Designing a minibinder against PaREP1

The starting design is a 64-residue minibinder with three helices. It lays its first helix against PaREP1, a protein from Pyrobaculum, and adds a small foothold from its third. Every structure and binding outcome here is a computational prediction, and none has been measured in an assay.

Target sequence: MGNSVRAEVVRIPLDKIARARLEESKAEVEVAKKFMEAGLLRNAAGKAFQAWKSYLSYLAIKNQDLFHFEGYKQLGKGLAVPRKEWVLAVVPTTMLAAISEKLREREPDVVELTALALILHEYQYNGPDPSGVVSKIPSDEVAKGLLEHFLKKLEEKLSK

Starting binder sequence: QYTADELEGMAFVAYVEYLLSGDKEELKRKLEEVLEILRKGDDSKRNRAVAAMVERYFEFFVFR

Computed backbone of the complex, before any changes:
């Protein structure tokens, strides 16, 4: 079993990952817009959320001096990677708020758009909810307006 | 035998390799391997959570 071997540390080529994540964000925005045109708002919300995670990975890597993580992420098969590289390349959903908070002084609107992305993520899975219990978006009409706003803002960032 | 945390790491490595190569077939193969290991393991809450996360990668990156 692999338990008898100490983990070998590998490195993630963060510069190459940042470029890939940026292009991925652009592609996901275009898919989200096509879902919007088709009236498939929950699918559009999912793509918008993933486009945002990809964009945050790009931003976080560009600003990697702001991030300080100790330790290693175990990758299996006797391999490990520095936790910093793992977090910046993956941008786990549980870390979105923390990553956006670190970026707040360098990247405009990142905190606010992260909050909106998380609300859209909720809507993706739960649909519209007038009660606000499982989604903060009460109707498909509101979802459409928020999606249009979010995608416009992200497109502006991706154009620069 | 791999822990749930290590299986999450293996899925991530497959994803990184896909970002660098664009090879969806290899990503599919590696994610399915991870899912197969999870299905054969304990039916714990932690293993189910990792399986769900891996399946999301699969849906998002392989079938989008």
């Amino acid at each position: 079993m692999g338990n008898s071997v100490r983990a070998e540390v590998v490195r993630i080529p963060l510069d190459k990952i940042a470029r890939a994540r940026l292009e991925e964000s652009k592609a996901e925005v275009e898919v989200a817009k096509k879902f919007m045109e088709a009236g498939l708002l929950r699918n559009a919300a999912g793509k918008a959320f993933q486009a945002w995670k990809s964009y945050l990975s790009y931003l976080a890597i560009k600003n990697q001096d702001l991030f300080h993580f100790e330790g290693y992420k175990q990758l299996g098969k006797g391999l490990a990677v520095p936790r910093k590289e793992w977090v910046l390349a993956v941008v786990p959903t549980t870390m979105l708020a923390a990553i956006s908070e670190k970026l707040r002084e360098r990247e405009p609107d990142v905190v606010e758009l992260t909050a909106l992305a998380l609300i859209l993520h909720e809507y993706q899975y739960n649909g519209p909810d007038p009660s606000g219990v499982v989604s903060k978006i009460p109707s498909d009409e509101v979802a459409k307006g928020l999606l249009e706003h979010f995608l416009k803002k992200l497109e502006e960032k991706l154009s620069k | 035998q791999y822990t749930a945390d290590e299986l999450e790491g293996m899925a991530f490595v497959a994803y990184v390799e896909y970002l660098l190569s664009g090879d969806k077939e290899e990503l599919k193969r590696k994610l399915e391997e991870v899912l197969e290991i999870l299905r054969k393991g304990d039916d714990s809450k932690r293993n189910r959570a990792v399986a769900a996360m891996v399946e999301r990668y699969f849906e998002f990156f392989v079938f989008r």

At one end of the first helix, the binder's Asp5 and Glu8 form salt bridges with the target's Lys73. In the middle, Phe12 fills a hydrophobic patch made by the target's Ile12, Trp86, Ala89 and Val90. Farther along, Tyr15 and Leu19 meet the target's Arg21, while Leu20 rests on its Pro13, Lys16 and Ile17. From the third helix, Phe60 reaches the target's Gln50.

All substitutions are in the binder. Each variant is made from, and compared with, the best design so far, called the template. A variant replaces the template only if its predicted binding is better.

Is E6L/L19Y likely to improve, impair or maintain binding? It likely impairs it. In the template, Glu6 lies against the target's Gly76 and Leu19 against its Ile17 and Arg21. The variant cannot be placed reliably, so its contacts are unknown. A tyrosine may be too bulky for the leucine's place, but the loss of charge at position 6 could also matter.

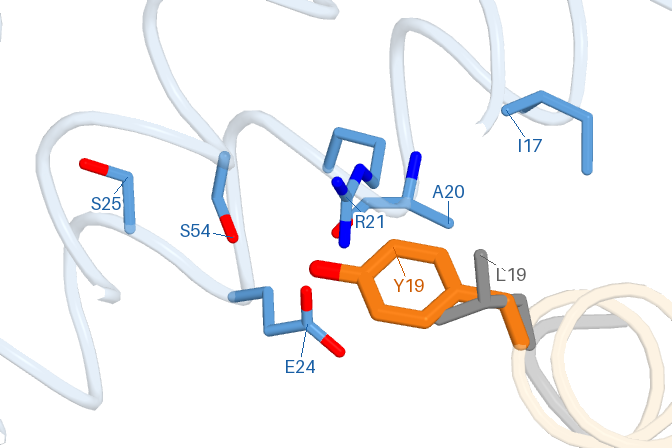
L19Y overlaid on the earlier design's pose near the target's Ile17, Arg21 and Glu24, with the old side chain gray, the new one orange and target residues blue. These views use one predicted model apiece and draw its polar contacts as dashes; the text goes by what most predictions agree on, which may be fewer bonds.

Is predicted binding lower or higher after Y2Q/Y15A? Lower. Tyr2 only grazes the target's Lys77, whereas Tyr15 both lies against and hydrogen-bonds to its Arg21. Alanine is too short to do the same and has no polar group, which makes it a plausible cause. Still, two residues change together, and no dependable binding arrangement emerges to separate their effects.

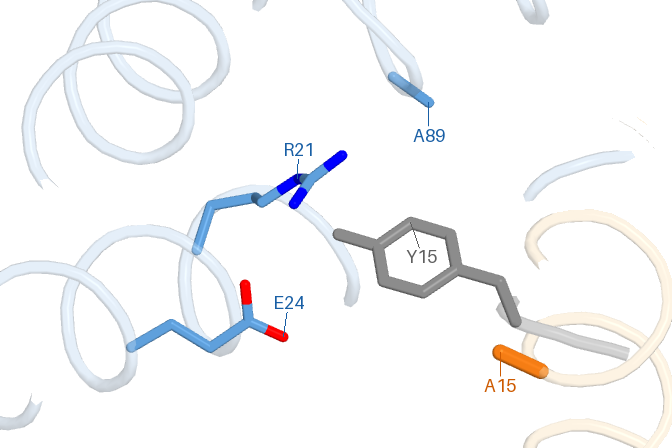
Y15A, with the target's Arg21, Glu24 and Ala89.

Does the E8Q/F61Y variant improve predicted binding? Yes, by a large margin, and it becomes the template. Gln8 gives up the salt bridge to the target's Lys73 but stays against its Trp86. Phe61 had no stable contact, while Tyr61 rests on the target's Glu24 and hydrogen-bonds to it, something the added hydroxyl makes possible.

The binder also shifts. Its Tyr15 now meets the target's Ile17, its Arg56 pairs with Glu28, and its Phe60 settles on Glu24. A firmer hold by the third helix may explain the gain, although neither substitution is tested alone.

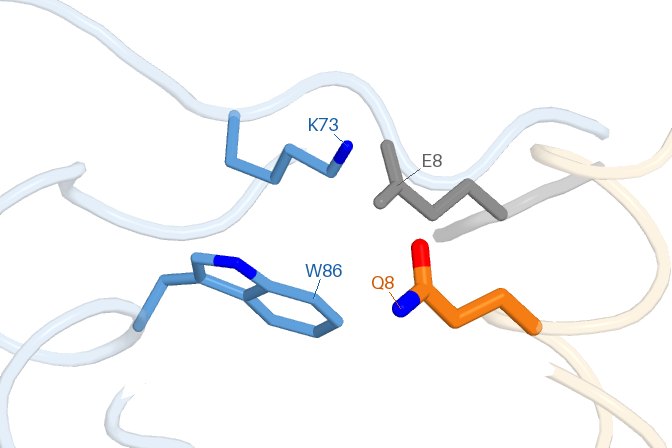
E8Q, with the target's Lys73 and Trp86.

What is your best estimate for Y2D/F60K: does it strengthen, weaken or preserve binding? It weakens it greatly, by this estimate. In the template, Tyr2 leans on the target's Lys77 and Phe60 covers its Glu24, Ala27 and Glu28. The new charges look complementary to those neighbors, yet the model finds no convincing placement. Charge pairing may be a poor substitute for the broad surface of one or both aromatic rings.

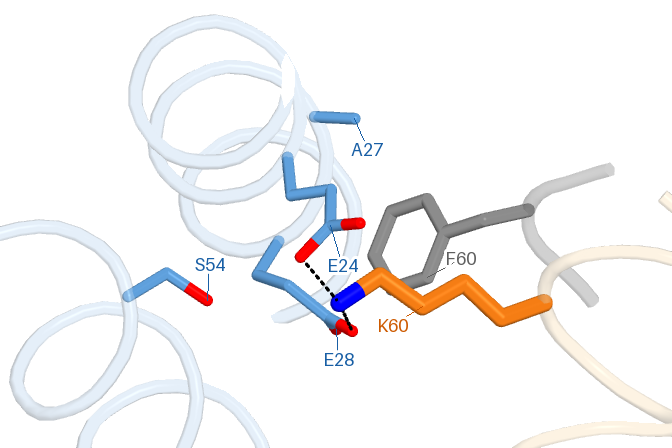
F60K, with the target's Glu24, Ala27 and Glu28.

Would you expect E33A/Y57W to improve, impair or maintain binding? It likely impairs it severely. Position 33, in the second helix, stays out of lasting contact as either residue. Tyr57, in the third, also lacks a stable partner, and Trp57 only brushes the target's Arg21. The binder's Tyr15 gains a hydrogen bond to the target's Glu24, but its Phe60 loses touch with Glu28.

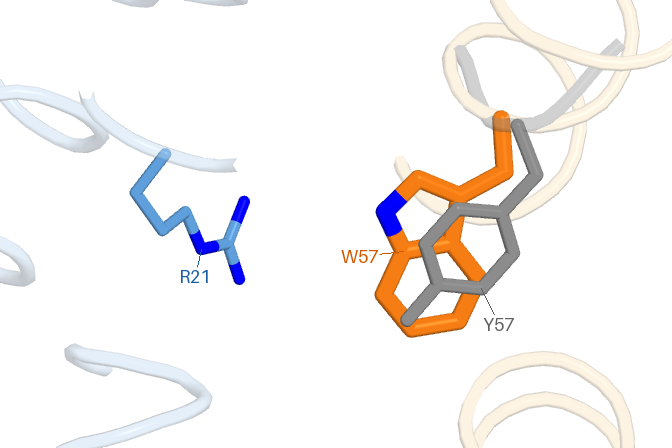
Y57W, with the target's Arg21.

Is predicted binding lower or higher after Y57W alone? Much lower, so this substitution does harm without any change at position 33. The tryptophan makes only glancing contact with the target's Arg21 and Glu24, and the binder's Glu59 loses its salt bridge to the target's Lys47. The larger ring may disturb how the third helix sits. A position without stable contacts is not necessarily free space.

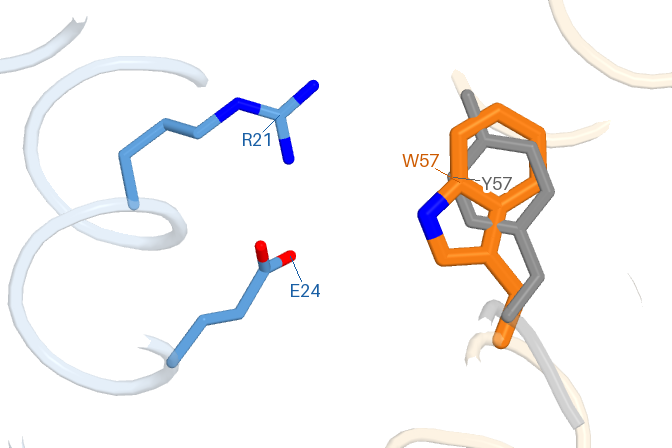
Y57W, with the target's Arg21 and Glu24.

Is L20E/E59K an improvement in predicted binding? No, it is neither better nor worse, and the template stays. Leu20 lies on the target's Pro13 and Lys16, and Glu20 keeps the proline contact while forming a salt bridge with the lysine. Position 59 sits between opposite charges on the target. Glutamate there pairs with Lys47 but is close to Glu28, and lysine pairs with Glu28 but is close to Lys47. Each choice brings an attraction and a repulsion, which may be why so little changes.

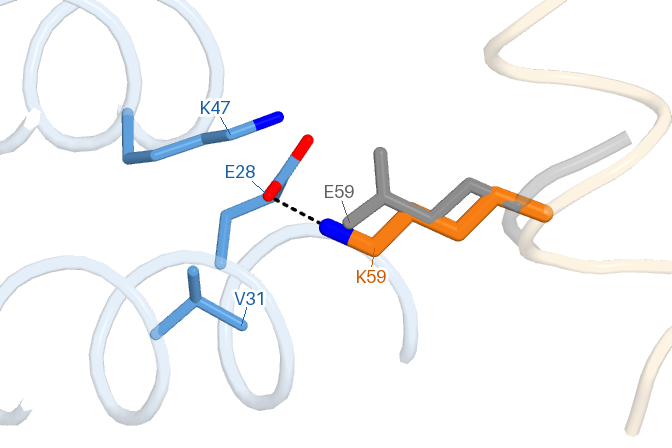
E59K, with the target's Glu28, Val31 and Lys47.

By your estimate, does Y15E/G41A strengthen, weaken or preserve binding? The prediction is that it strengthens it, and both substitutions enter the template. Tyr15 was resting on the target's Ile17, whereas Glu15 forms a salt bridge with its Arg21. Position 41 lies in a loop with no lasting target contact before or after. The gain comes even though the binder's Arg56 lets go of the target's Glu28 and its Tyr61 no longer lies against Glu24. The new charge pair is an appealing explanation, though this variant cannot exclude a contribution from Ala41.

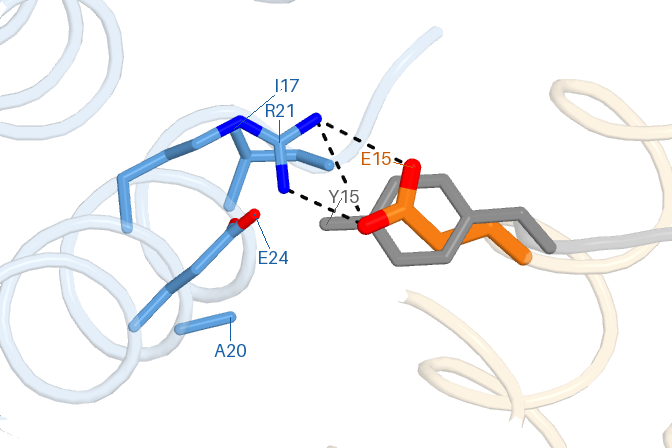
Y15E, with the target's Ile17, Arg21 and Glu24.

Is E6D/E15Q likely to improve, impair or maintain binding? It likely impairs it, and badly. Position 6 skims the target's Leu75 and Gly76 as either glutamate or aspartate. Gln15 has nearly the shape of glutamate but no charge, and the salt bridge gives way to faint contact with the target's Arg21 and Glu24. This suggests that the charge matters, although aspartate is also less suited to a helix and may share the blame.

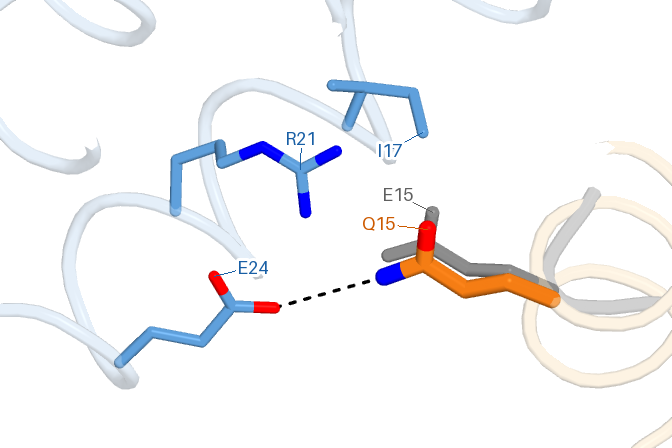
E15Q, with the target's Ile17, Arg21 and Glu24.

Does predicted binding come out lower or higher after E6D/V13P? Far lower, with no trustworthy model of the complex. The original contacts are light, with Glu6 near the target's Leu75 and Gly76, and Val13 near its Leu75 and Leu79. Proline, however, cannot donate a backbone hydrogen bond, and here it falls in the middle of the main binding helix. Distortion of that helix is a reasonable guess, though the effect of Asp6 remains unseparated.

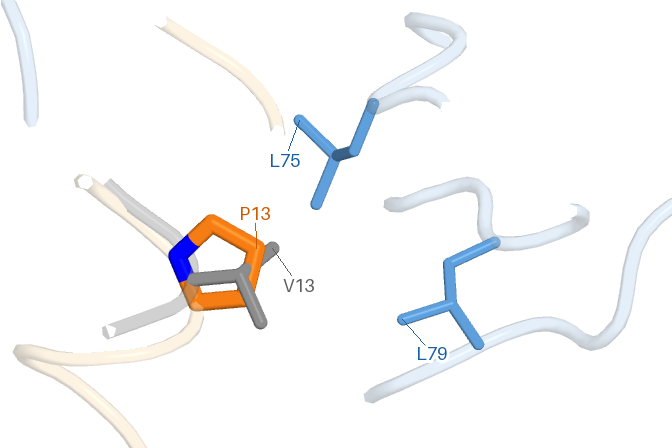
V13P, with the target's Leu75 and Leu79.

Does A52G represent an improvement in predicted binding? No, binding is expected to stay about level, and the template keeps its alanine. Neither residue makes a lasting contact with the target. Glycine tends to loosen a helix, but at this point in the third helix any such cost does not show.

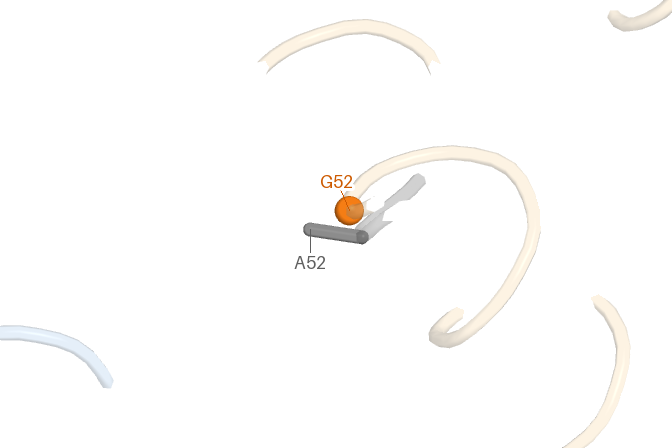
A52G, with no target residue near enough to be drawn.

Would you estimate that F12V strengthens, weakens or preserves binding? It strengthens it, by this estimate, and Val12 joins the template. Phe12 touches the target's Ile12, Trp86, Ala89 and Val90, and valine retains only the Trp86 contact. Meanwhile the binder's Val16, one helical turn along, comes to rest on the target's Ile12. The smaller side chain may let the helix seat more comfortably. A residue that touches many neighbors is not always the best fit.

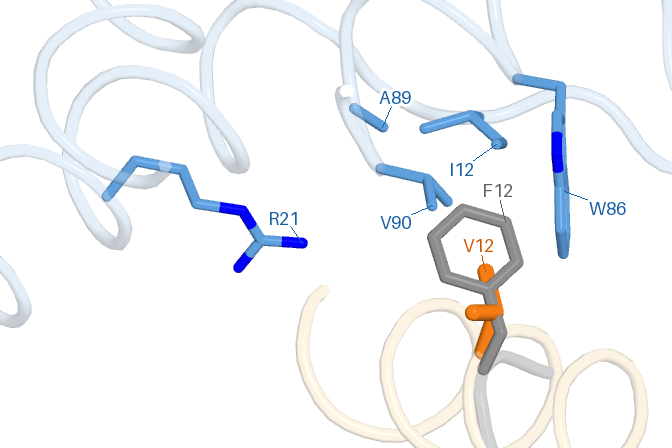
F12V, with the target's Ile12, Trp86, Ala89 and Val90.

Would E15Y, which restores the starting residue, improve, impair or maintain binding? It likely impairs it greatly. Tyrosine returns to the target's Ile17, the salt bridge with its Arg21 disappears, and the binder's Lys45 loses contact with the target's Tyr125. Since only one residue changes, this is the clearest evidence for glutamate at position 15. Pairing with the arginine appears to outweigh having the target's like-charged Glu24 nearby.

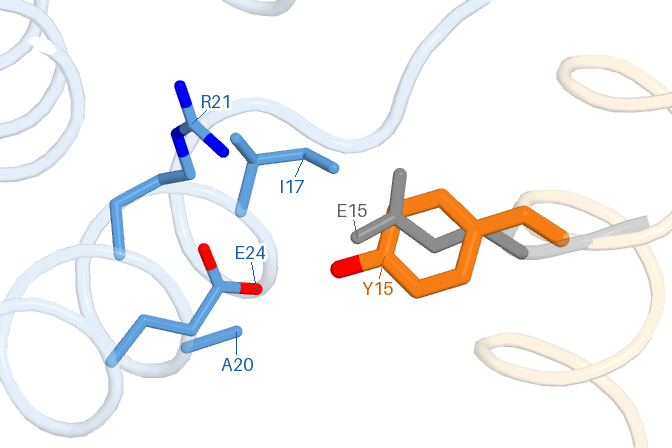
E15Y, with the target's Ile17, Arg21 and Glu24.

Is predicted binding lower or higher after F58L? Higher, and this variant becomes the template. Position 58, in the third helix, has no stable target contact as either residue, so the effect seems indirect. The binder's Glu15 now also lies against the target's Ile17, and its Tyr57 hydrogen-bonds to Arg21. Leucine may adjust how the binder's helices fit together, though the contacts do not reveal how.

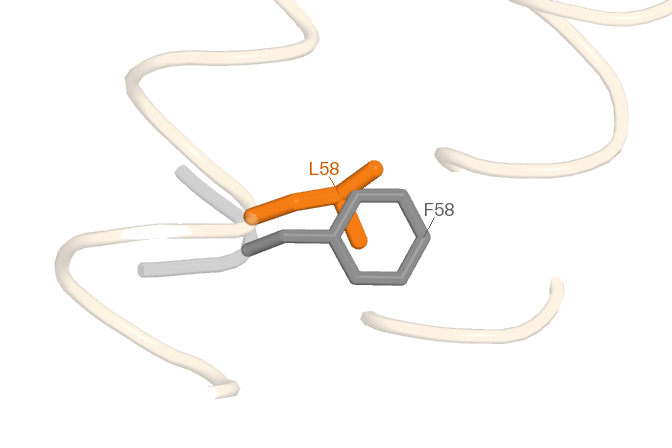
F58L, with no target residue close enough to be drawn.

Does the D5N/G9V variant improve predicted binding? No, it is a regression. Asn5 reduces the salt bridge with the target's Lys73 to a hydrogen bond. Val9 presses on the target's Leu75 and Trp86, which glycine hardly reaches, and the binder's Val12 gains contact with the target's Val90. In exchange, the binder's Tyr2, Gln8 and Glu15 lose their packing against Lys77, Trp86 and Ile17, respectively. The added bulk may lever the helix out of position, the lost charge may weaken its hold, or both.

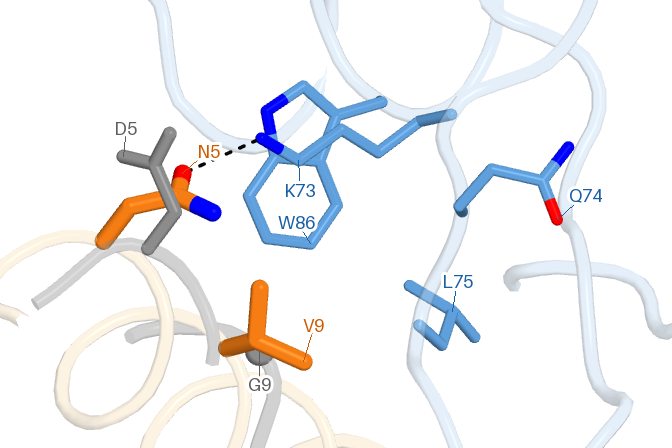
G9V and D5N, with the target's Lys73, Leu75 and Trp86.

What is your estimate for V16P/L19G: stronger, weaker or preserved binding? Much weaker, by this estimate, and the binder no longer finds a reliable place on the target. Val16 normally covers the target's Ile12 and Pro13, and Leu19 its Lys16 and Ile17. Proline and glycine are both poor helix formers, so the pair probably undermines the helix as well as its hydrophobic face.

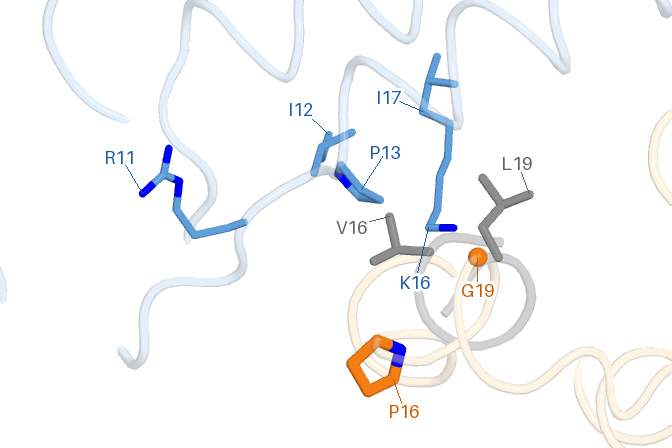
V16P and L19G overlaid on the earlier design's pose, with the target's Ile12, Pro13, Lys16 and Ile17.

Is L19A/R64W likely to improve, impair or maintain binding? It likely maintains it, so the template is unchanged. Ala19 keeps the contact with the target's Lys16 but loses Ile17. At the binder's tail, Arg64 only skims the target's Ala27, while Trp64 lies on both Ala27 and Val31. The binder's Tyr57 also loses its hydrogen bond to the target's Arg21. Gains and losses may cancel, or each may simply be small.

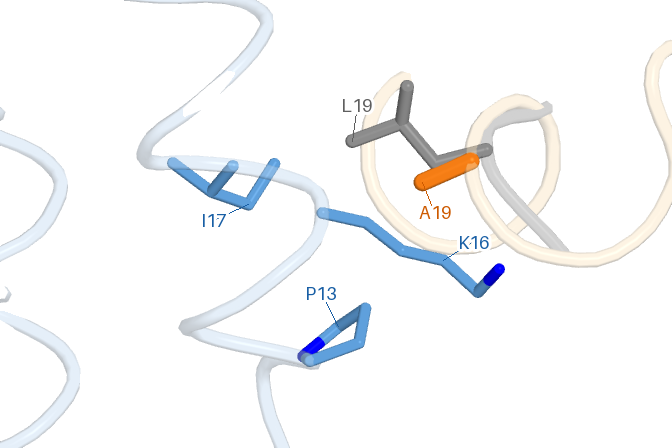
L19A, with the target's Pro13, Lys16 and Ile17.

The best design overall is the template that carries E8Q/F12V/Y15E/G41A/F58L/F61Y. It is predicted to bind far better than the starting design, and its interface is modelled with confidence.

Final binder sequence: QYTADELQGMAVVAEVEYLLSGDKEELKRKLEEVLEILRKADDSKRNRAVAAMVERYLEFYVFR

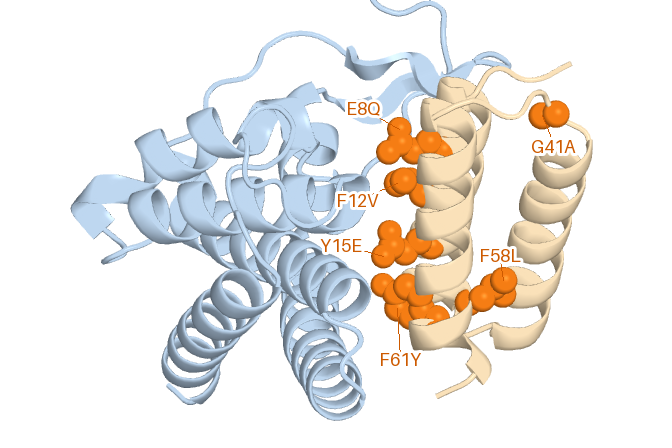
The whole final complex, with the target pale blue, the binder pale orange and the side chains that differ from the start as orange spheres.

For this target, the predictions favor an unbroken first helix with modest hydrophobic side chains at its center. Val12 sits on the target's Trp86, Val16 on its Ile12 and Pro13, and Leu19 and Leu20 along its Pro13, Lys16 and Ile17. Positions 19 and 20 allow some variation, at least in the pairs tried. The best-supported charge is an acidic residue at position 15, facing the target's Arg21. Near the start of the chain, Asp5 pairs with the target's Lys73, while Tyr2 and Gln8 lie on its Lys77 and Trp86.

On the third helix, the predictions favor aromatic residues. Tyr57 hydrogen-bonds to the target's Arg21, Phe60 covers its Glu23 and Glu24, and Tyr61 touches its Ala20 and hydrogen-bonds to Glu24. Beside them, Arg56 meets the target's Gln50, and leucine is preferred to phenylalanine at position 58.

The predictions argue most directly against tryptophan at 57 and a return to phenylalanine at 12 or tyrosine at 15. Paired substitutions also counsel caution over proline in the first helix, added bulk at 9 or 19, aspartate at 6, and trading the rings at 2 and 60 for charges.